User: A tyrosine on a helix of YchJ, a UPF0225 protein from Nitrosophilus labii, meets the tip of this nanobody's CDR3 loop. How do substitutions there and elsewhere in the binder affect the fit?

The target is: MAPDALTLMKSRYCAYATGKVHYIIKTTHPDNSDYTEDTKRWKEDIALFCKNTDFLKLTVLQFIDGKEEAYVTFSAILSSGELKEKSRFLKKDGKWLYVDGEFN

The starting nanobody is: QVQLQESGGGLVQAGGSLRLSCAASGSDLSYYASGWYRQAPGKQRELLASISRNGKTKYADSVKDRFTISRDNAKNTVYLQINSLKPEDTAVYYCNSGISVFGRIALPYWGQGTQVTVSS

Predicted starting complex, target first:
């Protein structure tokens, strides 16, 4: 269990980098716009992404903590290029989960 | 494999509007997030708008008040309404679709693009 949203974000980055597909799904909030009951296909798509992508560098730019809602802004250098996101997290049943991100 | 085909581009005078279409075959777009990008000669490809699997939309600040993304699942088509066009909007417009990772479309399927040219 991640104790805060920053720890959750870092753990999800590592899960993507190591292909831990179940962890990505487990830590995704039901309000996420990509959430789907078709978990078989969702797992396959995440696995394919992880297999085809190298994760080179993660830089945390800002962390806005909160009791029930939090935000992490980061930059990730992937083999496909640079990705910047302000990620939103919500606490559900005592657990931090990833909800969505914004353009950066 | 998903195939995407853009249409609706053309020559338009400044201040005009166009509706771009992105028709898909080979898979159901309702499963994917979709986005519209543009690329002018000598410039990097720019993300303009995206629509999530659930229909949530996001826009780049540069186009937020002028462009509208939408999707018609029955027609398996994503649209971009582009209003109040300016000469600097001249570019090839591309749609893409794929799963979302970190709020971006990953492993995207791309269309071949449609040219938009805005005359002064």
């Amino acid at each position: 269990m991640a104790p805060d949203a920053l720890t959750l974000m870092k753990s999800r980055y590592c899960a993507y980098a190591t292909g831990k597909v179940h962890y990505i799904i487990k830590t995704t909030h039901p309000d996420n716009s990509d959430y789907t009951e078709d978990t078989k296909r969702w797992k396959e798509d995440i696995a394919l992404f992880c297999k085809n992508t190298d994760f080179l560098k993660l830089t945390v730019l800002q962390f806005i903590d909160g009791k029930e809602e939090a935000y992490v802004t980061f930059s990730a250098i992937l083999s496909s290029g640079e990705l910047k996101e302000k990620s939103r997290f919500l606490k559900k049943d005592g657990k931090w989960l990833y909800v969505d991100g914004e353009f950066n | 494999q998903v195939q995407l085909q853009e249409s609706g581009g053309g020559l338009v005078q400044a201040g005009g509007s166009l509706r771009l279409s992105c028709a898909a075959s080979g898979s159901d777009l309702s499963y994917y997030a979709s986005g519209w990008y543009r690329q002018a000669p000598g410039k990097q490809r720019e993300l303009l708008a995206s629509i999530s699997r659930n229909g949530k939309t996001k826009y780049a600040d540069s186009v937020k008040d002028r462009f509208t993304i939408s999707r018609d699942n029955a027609k398996n088509t994503v649209y971009l309404q582009i209003n109040s066009l300016k000469p600097e909007d001249t570019a090839v417009y591309y749609c893409n679709s794929g799963i979302s990772v970190f709020g971006r479309i990953a492993l995207p399927y791309w269309g071949q693009g449609t040219q938009v040219t805005v005359s002064s």

Expert: That tyrosine is the target's Y16, numbering each chain sequentially rather than by an antibody scheme. All structures, and all verdicts on whether binding rises, falls or holds, are computed rather than measured. Each trial changes the running best and is compared with it.

User: Is binding preserved, improved or reduced following I99K in CDR3?

Expert: Greatly reduced, in the prediction. The binder's isoleucine rests against D45 on a target helix, while the lysine variant has no reliable placement. A positive charge near an aspartate looks attractive, but this spot may prefer a branched, nonpolar side chain.

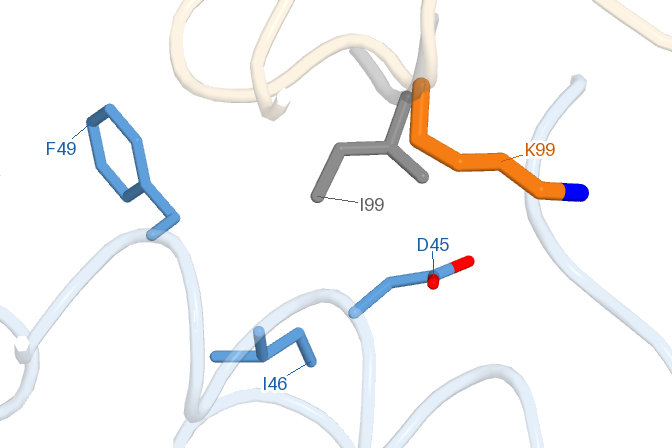
I99K near the target's D45, I46 and F49, with the old side chain gray, the new one orange and target residues blue. In every panel, a dashed line is a polar contact in that particular model; the text follows the consensus of the predictions, so the two can differ.

User: Are Y31M and Y32K in CDR1, with F102W in CDR3, predicted to strengthen or weaken binding?

Expert: Predicted to weaken it. The binder's Y31 hydrogen-bonds to the target's D45 and the backbone of R41 and W42, Y32 bonds to R41, and F102 sits against the target's Y16, F74 and L83. The variant cannot be placed with confidence, and no single substitution can be blamed.

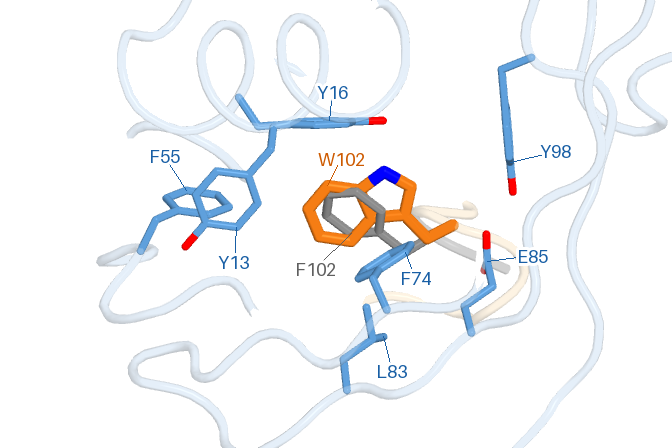
F102W among the target's Y13, Y16, F55, F74, L83, E85 and Y98.

User: What would you expect from Y59W in CDR2?

Expert: Expect roughly unchanged binding. Either ring only grazes the target's F103, so the larger one probably has little to work with. The starting design remains the running best.

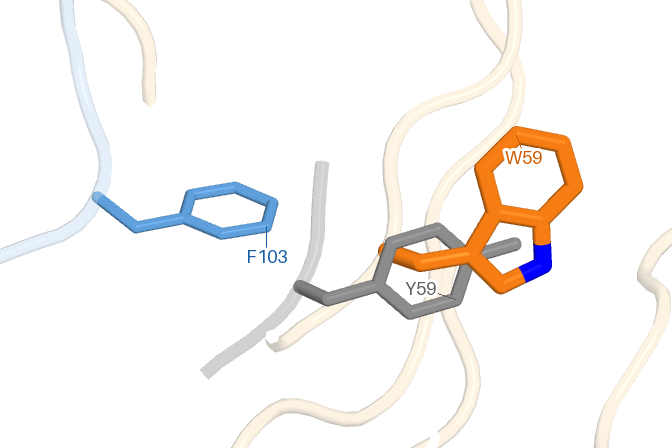
Y59W beside the target's F103.

User: Tighter or looser binding after G103S in CDR3?

Expert: Tighter, as predicted. The binder's glycine makes a backbone hydrogen bond to the target's E85. Serine instead bonds to the target's Y98 and the backbone of G101, which it also rests against. A small hydroxyl group seems to suit this polar spot, and G103S is carried forward.

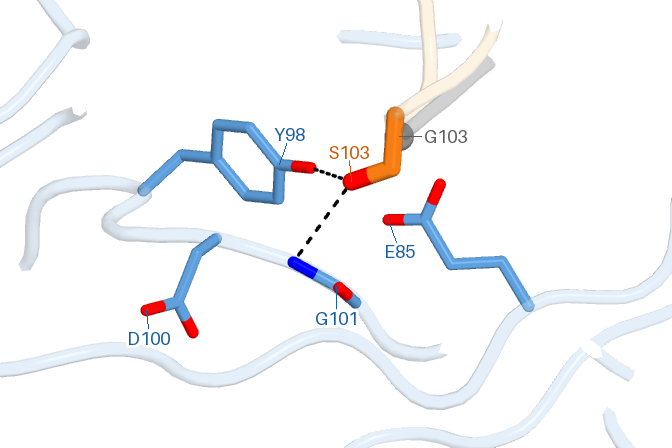
G103S with the target's E85, Y98, D100 and G101.

User: Does F102W on its own preserve, improve or reduce binding?

Expert: It improves predicted binding and joins the running best. Tryptophan keeps phenylalanine's contacts with the target's Y16, F74 and L83, gives up F55, and reaches Y13 and Y98. Its broader ring probably fills this aromatic pocket better. The earlier loss may therefore have come from the CDR1 substitutions, although the binder then also lacked S103.

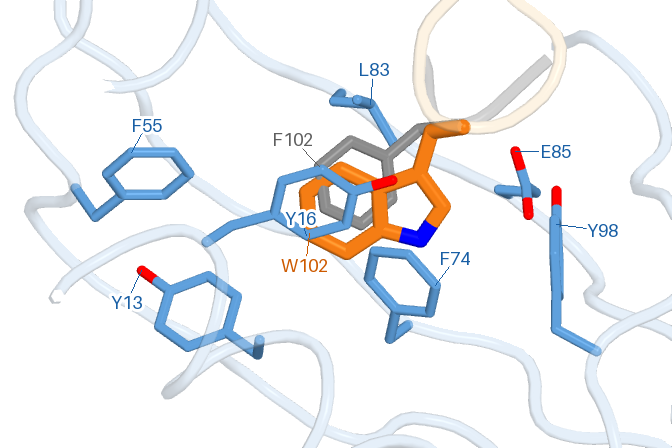
F102W surrounded by the target's Y13, Y16, F55, F74, L83, E85 and Y98.

User: Is V101L, next door, predicted to strengthen or weaken binding?

Expert: Predicted to weaken it sharply. Both side chains touch the target's Y16 and F49, but with leucine the binder's S103 and R104 lose hydrogen bonds to the target's Y98 and K84 backbone, respectively. A longer side chain may nudge the loop out of place, though the contacts hardly explain so large a drop.

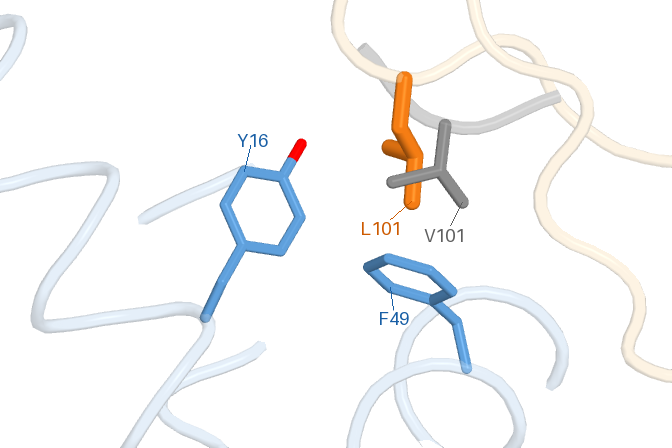
V101L against the target's Y16 and F49.

User: What would you expect if Y31D and V101M were applied together?

Expert: Expect weaker binding. The binder's D31 turns a packing contact with the target's R41 into a salt bridge. Its M101 leaves the target's Y16 and F49 for I24, W42 and I46, with a backbone bond to R12, and the whole binder shifts. This fits a preference for compact valine, but the two effects cannot be separated.

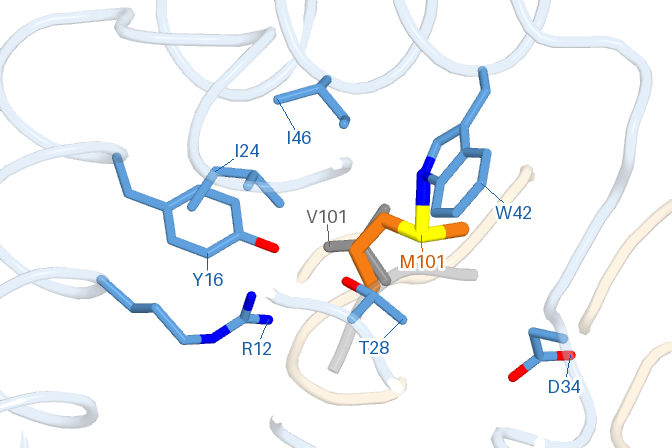
V101M, with the old binder laid onto the new pose, near the target's R12, Y16, I24, W42 and I46.

User: Tighter or looser with I99H, S103Q and R104D, all in CDR3?

Expert: Looser, the model suggests. Histidine adds hydrogen bonds to the target's D45, and glutamine bonds to its E85 as well as Y98. However, the binder's R104 loses its salt bridge to E85, and the replacement aspartate lies near the target's like-charged D34. The pose shifts and CDR2 loses contacts. Repulsion is a plausible contributor, but is not isolated here.

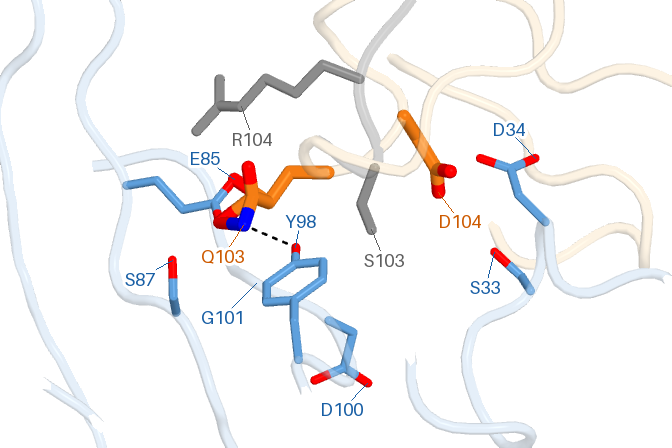
S103Q and R104D near the target's D34, E85, Y98 and G101.

User: Is binding preserved, improved or reduced following L107Y in CDR3?

Expert: Reduced, by prediction. Leucine touches L48 and N52 of the target, whereas tyrosine keeps only L48. The binder's S103 and R104 also lose hydrogen bonds, so tyrosine may seat the loop less well.

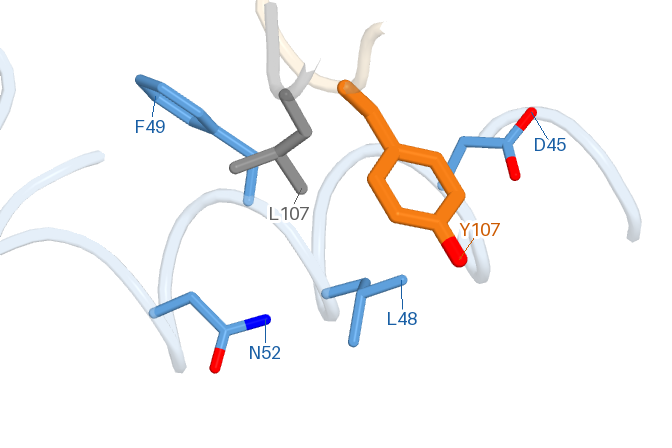
L107Y beside the target's D45, L48, F49 and N52.

User: Is N54R in CDR2 predicted to strengthen or weaken binding?

Expert: Neither; predicted binding stays about the same. Arginine keeps the packing and backbone-to-backbone bond with the target's S33, and swaps asparagine's other bonds, to the backbone of S33 and Y35, for ones to P30 and N32. The trade looks even, and the running best keeps asparagine.

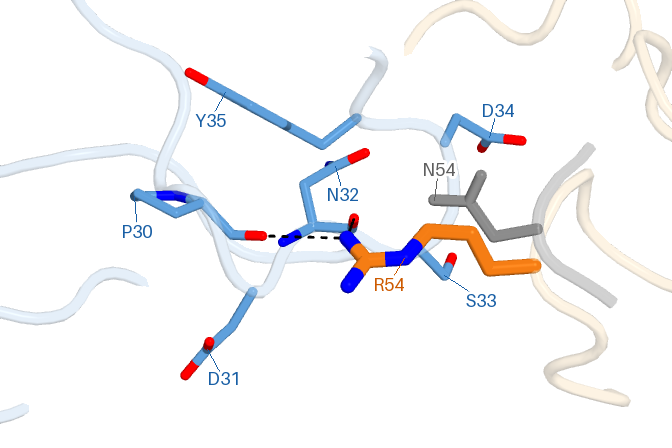
N54R along the target's loop from P30 to Y35.

User: What would you expect from L107W?

Expert: Expect little change. Tryptophan retains leucine's contacts with the target's L48 and N52 and adds F49. Bulk alone therefore seems not to be tyrosine's problem, and covering this helix may matter more. Leucine stays.

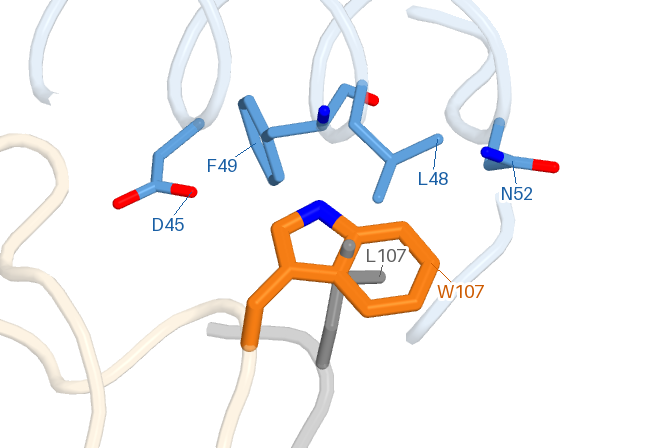
L107W beside the target's D45, L48, F49 and N52.

User: Tighter or looser after K58R and Y59W in CDR2, plus S100R in CDR3?

Expert: Predicted tighter, and all three are carried forward. The binder's R100 replaces serine's hydrogen bond to the target's D34 with a salt bridge. R58 stays against the target's F103 but drops lysine's bond to the G101 backbone, while W59 only brushes F103. The charge pair is an appealing explanation, though never tested alone. The binder's S103 also loses its bond to the target's Y98, so that bond appears dispensable.

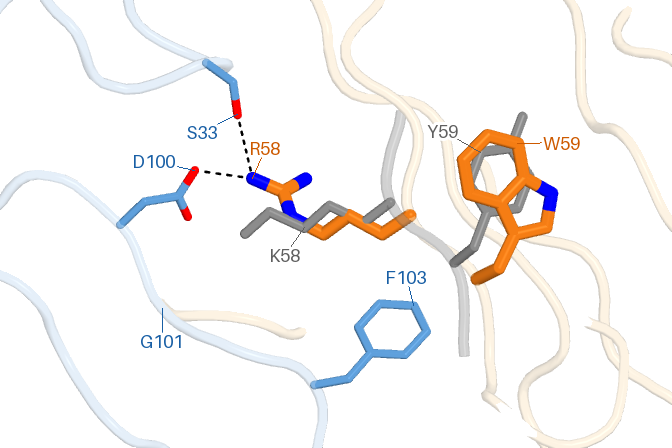
K58R and Y59W near the target's S33, D100, G101 and F103.

User: Do R104W and A106G in CDR3 preserve, improve or reduce binding?

Expert: They improve it in the model, and both enter the running best. Arginine lies against the target's L83, whereas tryptophan settles on F49, S80 and G81. Glycine largely gives up alanine's contact with F49. Losing that methyl group may make room for the ring, so the credit belongs to the pair.

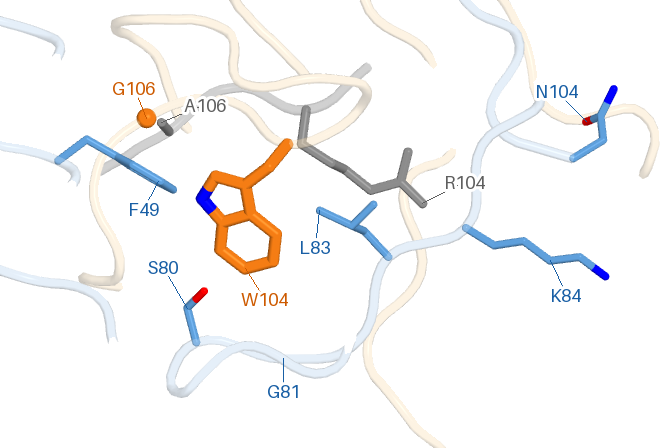
R104W and A106G near the target's F49, S80, G81 and L83.

User: Is S52H in CDR2 predicted to strengthen or weaken binding?

Expert: Predicted to weaken it greatly. Serine hydrogen-bonds to the target's S33 and D34, but histidine keeps only S33. The binder's R58 and A60 also come away from the target's F103, suggesting that the ring is too large to let this face sit close.

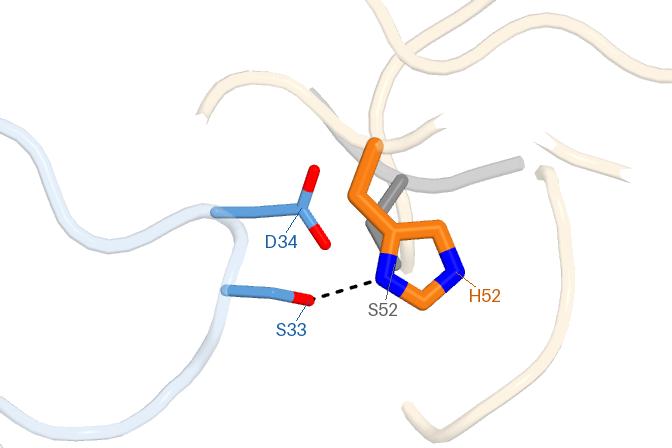
S52H beside the target's S33 and D34.

User: What would you expect from N54T together with I99K?

Expert: Expect much weaker binding. Threonine loses asparagine's hold on the target's S33, and the binder's S52 loses its contacts too. Lysine still touches the target's D45, but trades I46 and F49 for W42 and a bond to the D34 backbone. I99K alone also fares badly, so threonine's share is unclear.

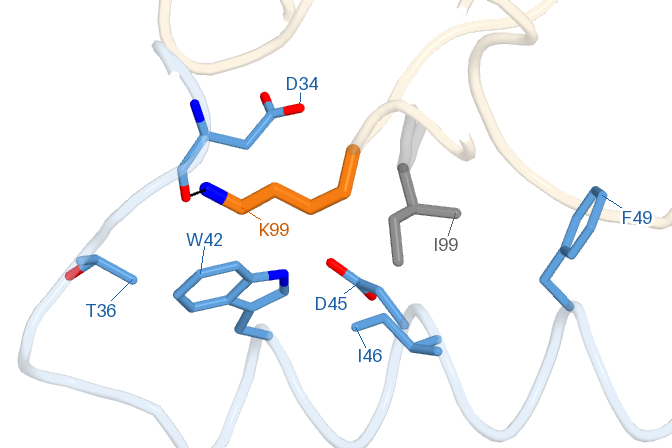
I99K near the target's D34, W42, D45, I46 and F49.

User: Tighter or looser after R53N in CDR2?

Expert: Far looser, by prediction. Arginine lies along the target's D34 and T36 and bonds to D34 through its own backbone. Asparagine merely skims the target's S33, and the binder's S52 lets go of that residue. The long, positive side chain probably helps hold CDR2 against this acidic loop.

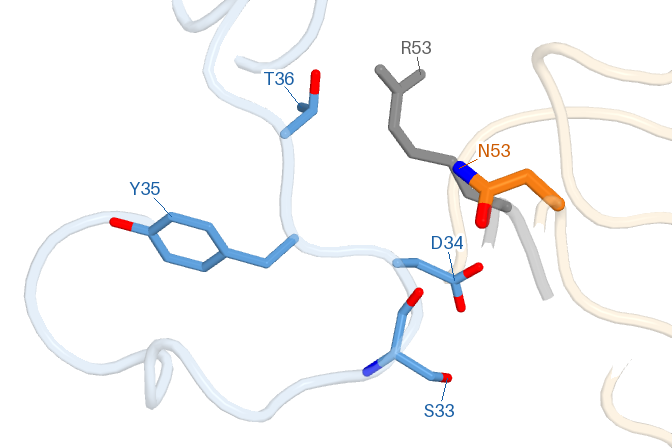
R53N beside the target's S33, D34, Y35 and T36.

User: Which design is best overall?

Expert: The one carrying K58R, Y59W, S100R, F102W, G103S, R104W and A106G. It is predicted to bind far better than the start, with a confidently modelled interface.

Its sequence is: QVQLQESGGGLVQAGGSLRLSCAASGSDLSYYASGWYRQAPGKQRELLASISRNGKTRWADSVKDRFTISRDNAKNTVYLQINSLKPEDTAVYYCNSGIRVWSWIGLPYWGQGTQVTVSS

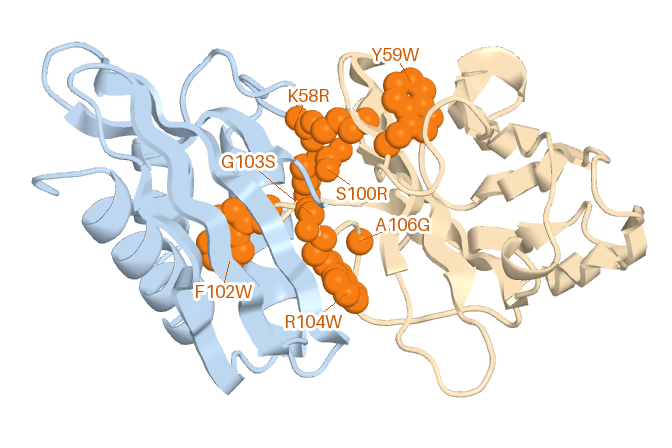
The final complex, with the target pale blue, the binder pale orange and side chains that differ from the start as orange spheres.

User: So what does this target want from a binder?

Expert: The predictions favor a large aromatic at binder position 102, filling the pocket lined by the target's Y13, Y16, F74, L83 and Y98. Around the target's F49, they favor isoleucine at binder position 99, compact valine at 101, and leucine or tryptophan at 107. Serine suits binder position 103, and tryptophan at 104 works when paired with glycine at 106.

At the target's S33 and D34, they favor a small serine at binder position 52, arginine at 53, and either asparagine or arginine at 54 to keep the backbone bond. Arginine at 100 is supported as part of a combination.

They argue against lysine at binder position 99, longer side chains at 101, tyrosine at 107, histidine at 52 and asparagine at 53. More tentatively, they discourage an acid at 104 or replacing the tyrosines at 31 and 32. New polar contacts do not guarantee better predicted binding, especially when CDR2 or CDR3 loses its seating.